The target was a DUF304 domain-containing protein from Rufibacter, possibly just one domain of it. Its binding site was a largely hydrophobic helical surface, rich in aromatics and leucines and bordered by loops.

Target sequence: MLHYKTDLRALKKKELKNLWFFVPFYGLLPAIDFLFKTDLVWDSYYFVVGALSLASLVDLYSKRRLHQLVFDTQRAEIIIETNTFENLLKRQTLPFRETNLQVSRPVTIFQLKETPLTLTFYHRRKEVLKINNHKDGLPPETLEEIREKVLAYCSPNLAN

The starting design was a 64-residue minibinder with two helices: DHMLMHLEAYYGPAEVVLQELEGKLEAVKNDPSEEDRRRRLRGAIALVKILQVITMMMIIEVSN

The two are predicted to dock like this:
């Protein structure tokens, strides 16, 4: 039985920190107006910033994140556990026979720090899970290992 | 995804602010009694331009 866990606590902290980065950044334009006394009007700006911030907050709390991926070789099933920000757990079980994987490798130009890798899991042609090395707190080598295990267990003919 | 959305949402308003500042500077460019106001406007314009460059560089970095 193979287990792949994410560090949800660290992932949630990173997401919250990224959101808080924009608060002082949005404040820089009005701060310039205040310091240089240029008499600008900010009503529309605050409305737009407020709407975007609220949308981001709603998305942050409603988004499901991978908590655990388990390959149960005895039952020939993949067990997927996802959590929301407030830890509303959802467990799904995918039989190996009915699981398909799509692999995406978007090309990054000029900033090739990590090779991006996106794995999309399908059950009966329906998307069940999409994981990415940047967004889900998994190292690229772990995602490559997961890809290899899916190919080995779920698509024997494609493993050729 | 939130990062790119916020960066793009920042660039547009920064351009509007820049256009308004440049308009104000043009309105007082030939007024000898407004030299201090012109200096403040030029300073603000320079800072907003720097923020736009920084924002564009961050958009390129995040988009890659």
């Amino acid at each position: 039985m193979l287990h792949y866990k994410t560090d949800l606590r660290a992932l949630k902290k990173k997401e919250l920190k990224n959101l808080w980065f924009f608060v002082p950044f949005y404040g820089l334009l009005p701060a310039i107006d205040f310091l240089f006394k240029t008499d600008l009007v900010w009503d529309s700006y605050y409305f737009v910033v407020g709407a975007l911030s609220l949308a981001s907050l709603v998305d942050l709390y409603s988004k499901r994140r991978l908590h655990q991926l388990v390959f149960d070789t005895q039952r020939a099933e993949i067990i997927i556990e996802t959590n929301t920000f407030e830890n509303l757990l959802k467990r799904q079980t995918l039989p190996f026979r009915e699981t398909n994987l799509q692999v995406s490798r978007p090309v990054t130009i000029f900033q090739l720090k990590e090779t991006p890798l996106t794995l999309t899991f399908y059950h009966r042609r329906k998307e069940v899970l999409k994981i990415n090395n940047h967004k889900d707190g998994l190292p690229p080598e772990t995602l490559e290992e997961i890809r290899e295990k899916v190919l080995a267990y779920c698509s024997p003919n494609l493993a050729n | 995804d939130h990062m790119l959305m916020h960066l793009e949402a920042y660039y547009g308003p920064a351009e509007v602010v820049l256009q308004e500042l440049e308009g104000k500077l043009e309105a007082v460019k030939n007024d000898p009694s407004e030299e201090d106001r012109r200096r403040r406007l030029r300073g603000a314009i320079a800072l907003v331009k720097i923020l736009q460059v920084i924002t564009m560089m961050m958009i390129i970095e995040v988009s890659n």

All structures here were computed, and every effect on binding was judged from a predicted interface rather than measured. Each trial was compared with the parent, meaning the best design up to that point. Swapped positions always belong to the binder, and the residues they touch belong to the target.

The first trial swapped L to F at position 7 and L to A at position 47. L7 had packed on target F22, and L47 on I32 and F36. Through these swaps, the binder's predicted affinity fell. F7 reached F21 as well as F22, but A47 kept only I32. Shortening the side chain that covered F36 may have cost more than the new ring earned.

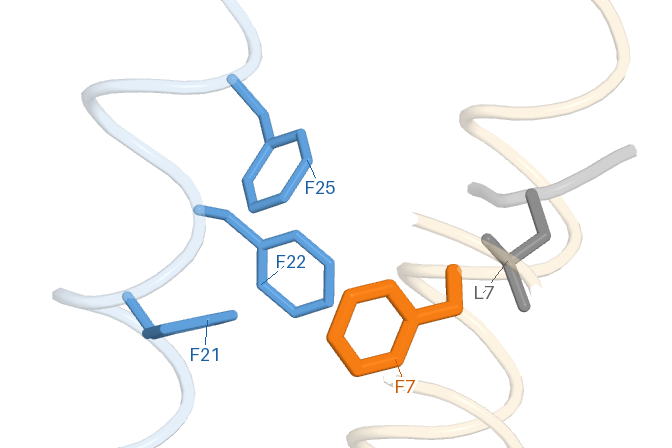
L to F at position 7 near target F21, F22 and F25, with the old side chain gray, the new one orange and target residues blue. The close-ups each come from a single predicted structure, whose polar contacts are dashed; the description keeps to bonds found in a majority of the models.

Next came Y to F at position 10 and K to G at position 24. Y10 had packed on target F25, Y26 and L29 and hydrogen bonded to the F25 backbone, while K24 only grazed T38, D39 and L40. The binder's modelled hold loosened. F10 kept the packing without the hydrogen bond, and G24 made no lasting contact. Either loss could have mattered, and glycine also tends to destabilize helices.

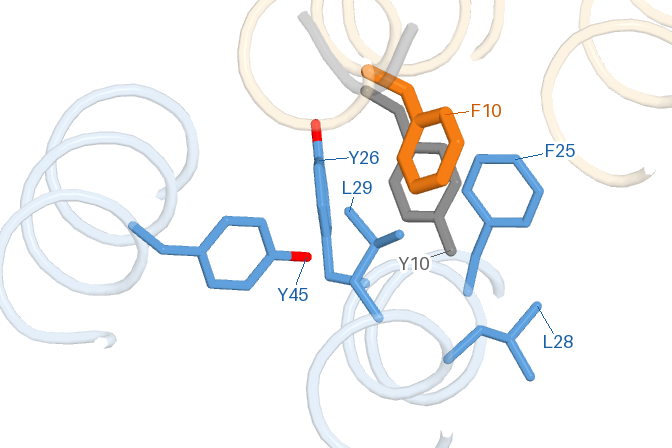
Y to F at position 10, with target F25, Y26, L28, L29 and Y45.

Trial 3 swapped H to S at position 2 and D to E at position 36. H2 had rested on target S56 and D59, hydrogen bonding to the latter, and D36 had no steady partner. The variant was predicted to associate about as readily as the parent. S2 merely brushed S56 and E36 stayed clear, so the polar contacts at this end seemed dispensable.

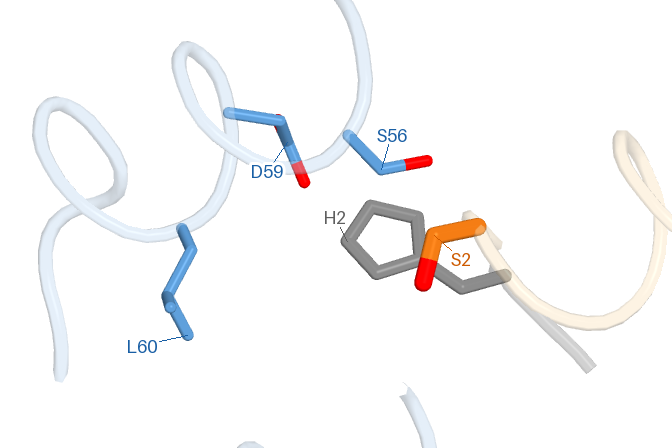
H to S at position 2, with target S56, D59 and L60.

Trial 4 swapped L to Q at position 47 and L to N at position 51. The first leucine had covered target I32 and F36, the second L28. Predicted binding was far looser, and the model could not place the binder reliably. Polar amides against this greasy strip would probably give up water without finding hydrogen-bond partners.

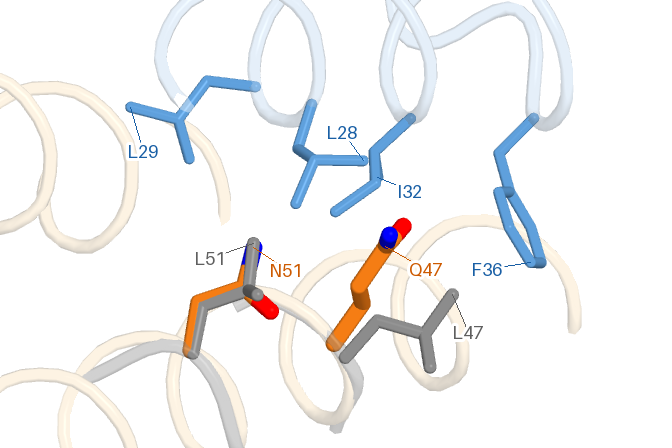
L to Q at position 47 and L to N at position 51, overlaid on the parent's pose, with target L28, L29, I32 and F36.

Trial 5 paired Y to F at position 10 with E to F at position 61. Y10 lay on target F25, Y26 and L29 with its backbone hydrogen bond, and E61 had no steady contact. Incorporating both left computed affinity about the same. F10 kept its packing and F61 found no partner. The tyrosine hydroxyl therefore looked expendable, casting suspicion on the glycine in trial 2.

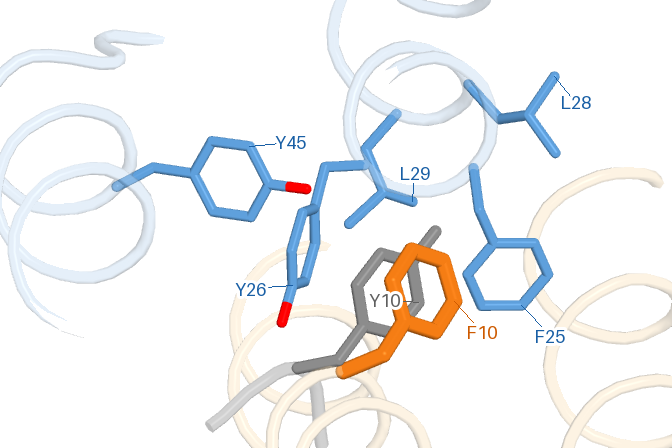
Y to F at position 10 among target F25, Y26, L28, L29 and Y45.

Trial 6 swapped K to E at position 24 and R to L at position 37. K24 had skimmed the target's T38 to L40 loop, and R37 had formed a salt bridge with D39. Predicted affinity dropped sharply, leaving no trustworthy pose. Removing two positive charges and adding a negative one near D39 may have been unfavorable.

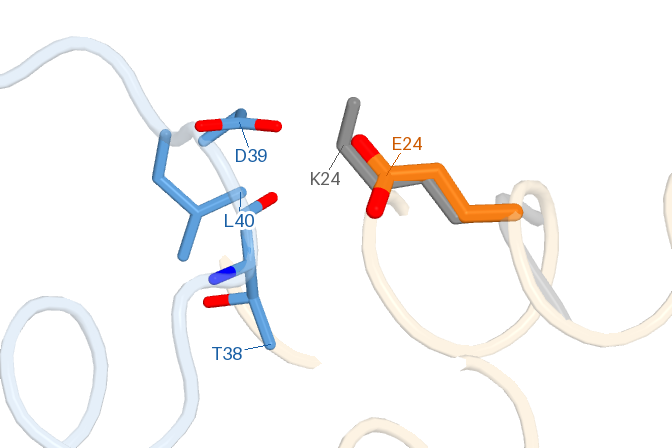
K to E at position 24, overlaid on the parent's pose, with target T38, D39 and L40.

Trial 7 combined M to I at position 3 with K to E at position 24. M3 had packed on target N18 and F22, and K24 sat at the edge of the D39 loop. The modelled hold became far weaker, with no dependable placement. Branched isoleucine might have fitted poorly, but E24 was the swap shared with the previous trial and the more obvious suspect.

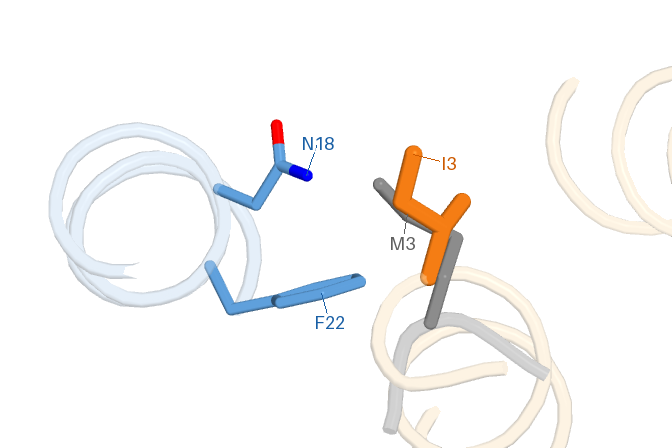
M to I at position 3, overlaid on the parent's pose, with target N18 and F22.

Trial 8 swapped K to A at position 24, beside that same loop, and M to W at position 58, where methionine had touched target F21. The variant was expected to associate far less readily, and its pose was uncertain. Tryptophan may have been too bulky. However, glycine, glutamate and alanine at 24 had now all accompanied losses, suggesting that the lysine mattered more than its faint contacts could explain.

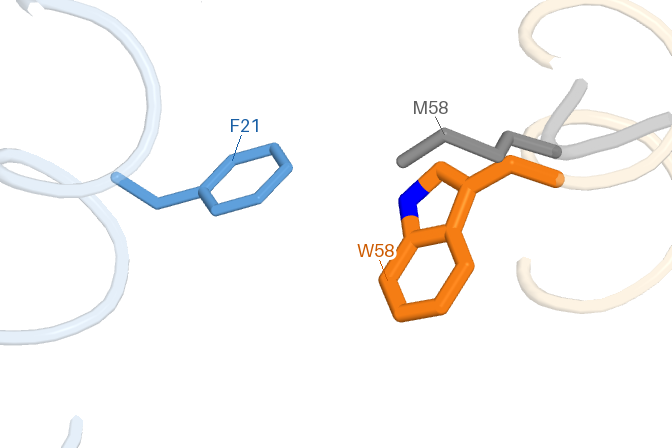
M to W at position 58, overlaid on the parent's pose, with target F21.

Trial 9 joined Y to F at position 10, over target F25, Y26 and L29, with A to Q at position 44, where alanine had packed on F36. The prediction was a far looser binder, without a reliable pose. Since F10 had been tolerated in trial 5, glutamine was the likelier cause, perhaps crowding a spot that suited a methyl group.

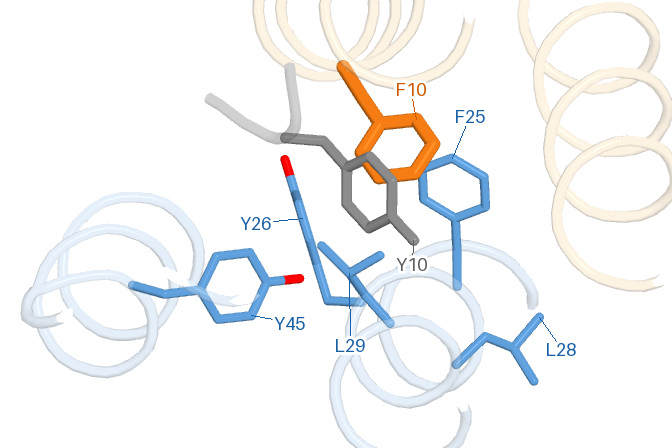
Y to F at position 10, shown with target F25, Y26, L28, L29 and Y45.

Trial 10 swapped Y to F at position 10 and P to M at position 13. Y10 had its usual contacts with target F25, Y26 and L29, while P13 touched only Y45. Incorporating the pair boosted predicted affinity, and this became the parent. F10 kept the packing, and M13 extended across Y45, V48 and V49. Binder H6 also gained a backbone hydrogen bond with target Y26, and binder L7 reached F25. Methionine plausibly filled hydrophobic space beyond proline's reach, and removing proline may have eased the helix.

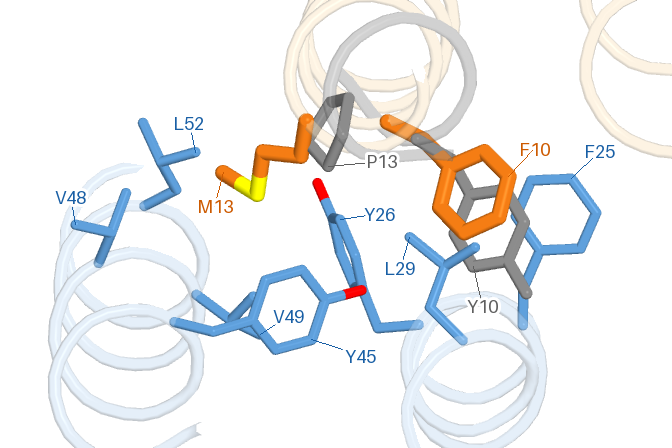
Y to F at position 10 and P to M at position 13, with target F25, Y26, L29, Y45, V48, V49 and L52.

Trial 11 swapped A to Y at position 14 and R to N at position 40. A14 had packed on target L29, and R40 had lain on F36 while hydrogen bonding to its backbone. Computed affinity fell. Y14 lost L29 and barely reached F25, while N40 kept the packing but not the hydrogen bond. Contacts also shifted near the binder's N terminus, as though the larger ring had nudged the first helix.

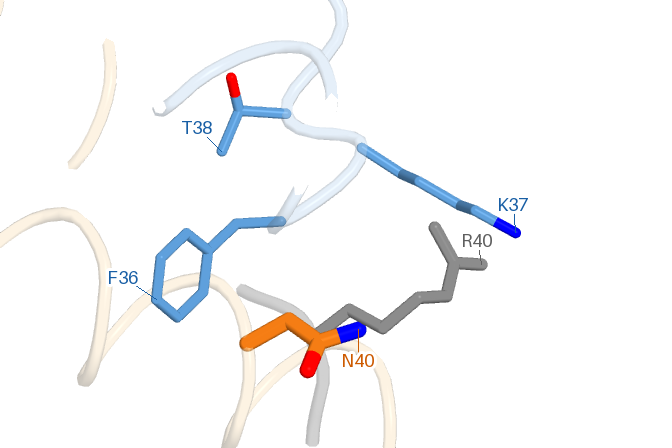
R to N at position 40, with target F36, K37 and T38.

Trial 12 swapped H to K at position 2 and G to M at position 43. In this parent, H2 touched target S56, D59 and L60 and hydrogen bonded to D59, while G43 hardly met F36. The predicted hold was essentially unchanged. K2 stayed on S56 and D59 without the hydrogen bond, and M43 packed on F36. Extra coverage of F36 apparently added little, or was offset by small losses.

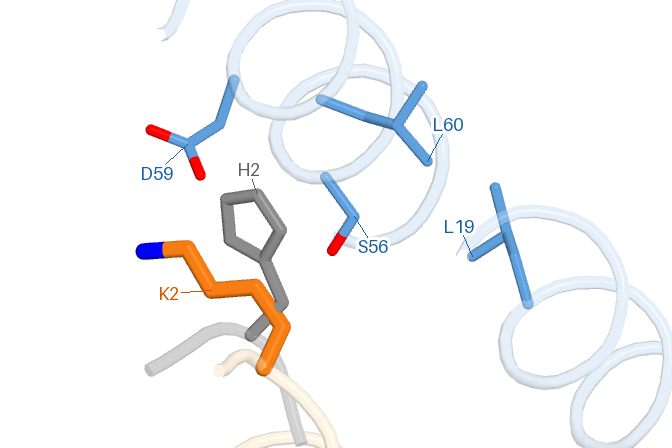
H to K at position 2, with target L19, S56, D59 and L60.

Trial 13 swapped H to P at position 2, beside target S56, D59 and L60, and F to Y at position 10, on F25, Y26 and L29. The variant was modelled as associating about as readily as the parent. P2 still touched S56 and D59, and Y10 recovered its hydrogen bond to the F25 backbone. With either ring apparently acceptable, M13 looked like the main contributor in trial 10.

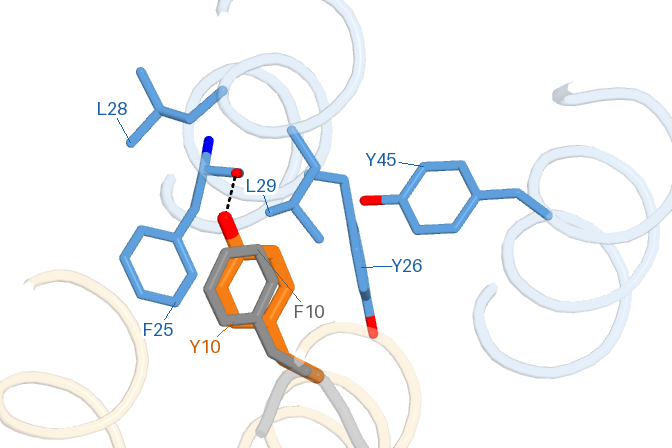
F to Y at position 10, with target F25, Y26, L28, L29 and Y45.

Trial 14 swapped L to Y at position 21 and R to Y at position 37. L21 had packed on target T38 and L40, and R37 had salt bridged to D39. Predicted binding was on par with the parent. Y21 kept the packing and added hydrogen bonds to D33 and T38, while Y37 only brushed K37 and T38. The salt bridge was seemingly either unimportant or compensated by the new bonds.

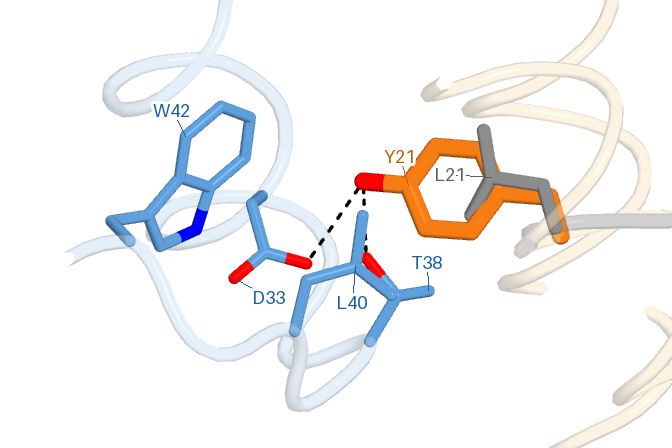
L to Y at position 21, with target D33, T38, L40 and W42.

Trial 15 swapped L to F at position 7 and E to F at position 61. L7 now touched target F22 and F25, and E61 lay on F110 and hydrogen bonded to its backbone. Incorporating these raised predicted affinity, making this the parent. F7 contacted F21, F22 and F25, and F61 packed on L112. Binder V62 gained a backbone hydrogen bond with target K113 and binder N64 reached L112, although M58 left F21 and F25. Aromatic packing and a better seated tail could both have helped. Neither swap had brought a gain in its earlier pairing, so context probably mattered.

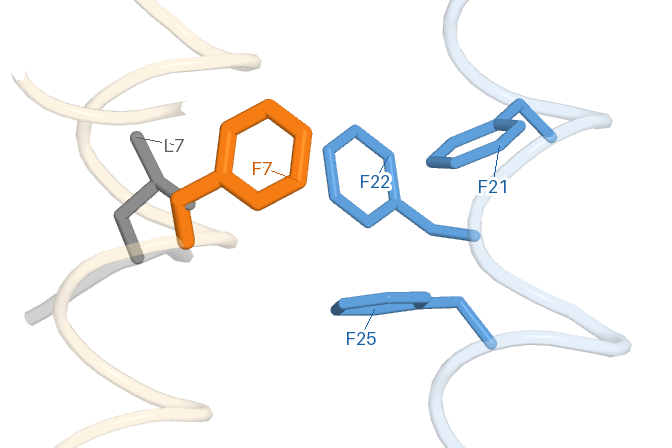
L to F at position 7, with target F21, F22 and F25.

Trial 16 swapped R to H at position 40 and N to S at position 64. R40 had packed on target F36 and bonded to its backbone. N64 had packed on T108, F110 and L112 and hydrogen bonded to the backbones of I109, L112 and K113. Computed affinity fell steeply, and no convincing pose remained. Both replacements were shorter and may have fallen short of their partners, though serine could in principle have kept the backbone-to-backbone bonds.

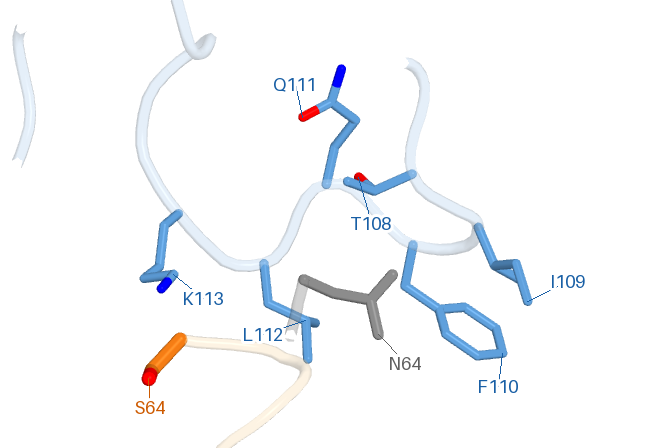
N to S at position 64, overlaid on the parent's pose, with target T108, I109, F110, Q111, L112 and K113.

Trial 17 swapped M to Q at position 3 and F to N at position 7. M3 had touched target N18 and F22, and F7 the cluster of F21, F22 and F25. The modelled hold loosened. Q3 kept only F22, N7 scarcely touched it, and some of the tail's contacts disappeared. Polar side chains probably covered these rings poorly.

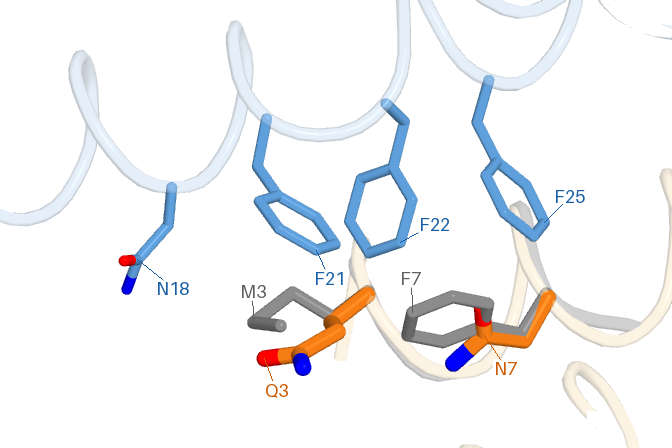
F to N at position 7 and M to Q at position 3, with target N18, F21, F22 and F25.

Trial 18 swapped L to V at positions 41 and 47. L41 had packed on target T38, and L47 on I32 and F36. The variant was predicted to associate about as readily as the parent. V41 only grazed T38, but V47 kept both partners. Unlike alanine or glutamine, valine seemed to offer enough hydrophobic bulk at 47.

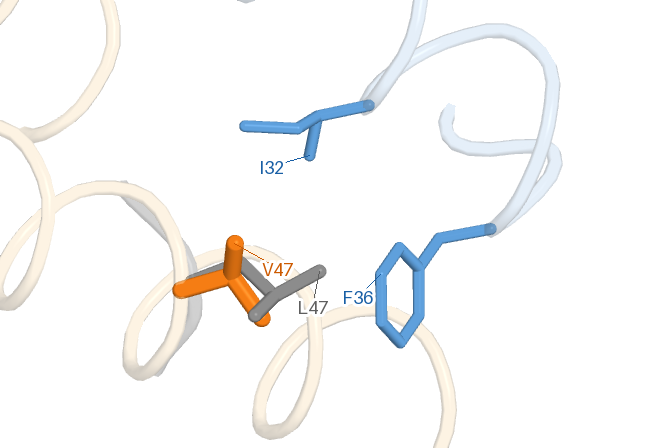
L to V at position 47, with target I32 and F36.

The best design overall came from trial 15. It carried L to F at position 7, Y to F at position 10, P to M at position 13 and E to F at position 61, and it was predicted to bind far better than the start, with a confidently modelled interface.

Final sequence: DHMLMHFEAFYGMAEVVLQELEGKLEAVKNDPSEEDRRRRLRGAIALVKILQVITMMMIIFVSN

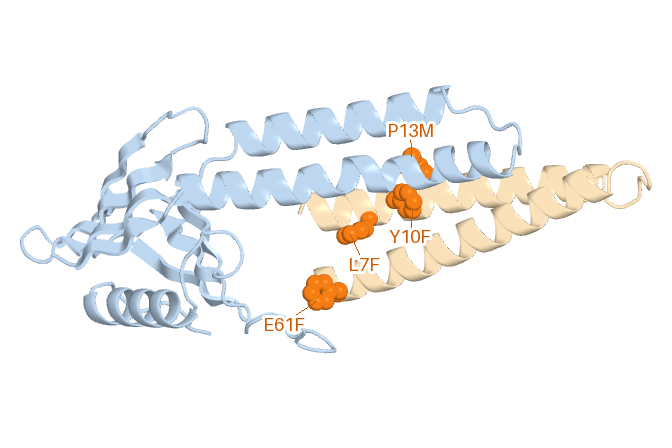
The whole final complex, with the target pale blue, the binder pale orange and the side chains that differ from the start as orange spheres.

For this target, the predictions favored broad hydrophobic coverage. On the binder's first helix, that meant phenylalanine at 7 against target F21, F22 and F25, either phenylalanine or tyrosine at 10, and methionine at 13 reaching Y45, V48 and V49. Binder H6 contacted target F22, Y26, L52 and S56 but was never varied. On the second helix, they favored leucine or valine at 47 and leucine at 51, covering target L28, I32 and F36. Small alanines suited binder positions 14 and 44.

Around the edges, the predictions favored keeping binder K24 near the D39 loop, R40 on the target's F36 backbone, and F61 and N64 against the T108 to K113 loop. Position 2 tolerated very different side chains. The things to avoid were polar residues at 7, 47 and 51, extra bulk at 14, 44 and possibly 58, and replacing K24. Because every trial combined two swaps, these preferences for individual positions remained inferences.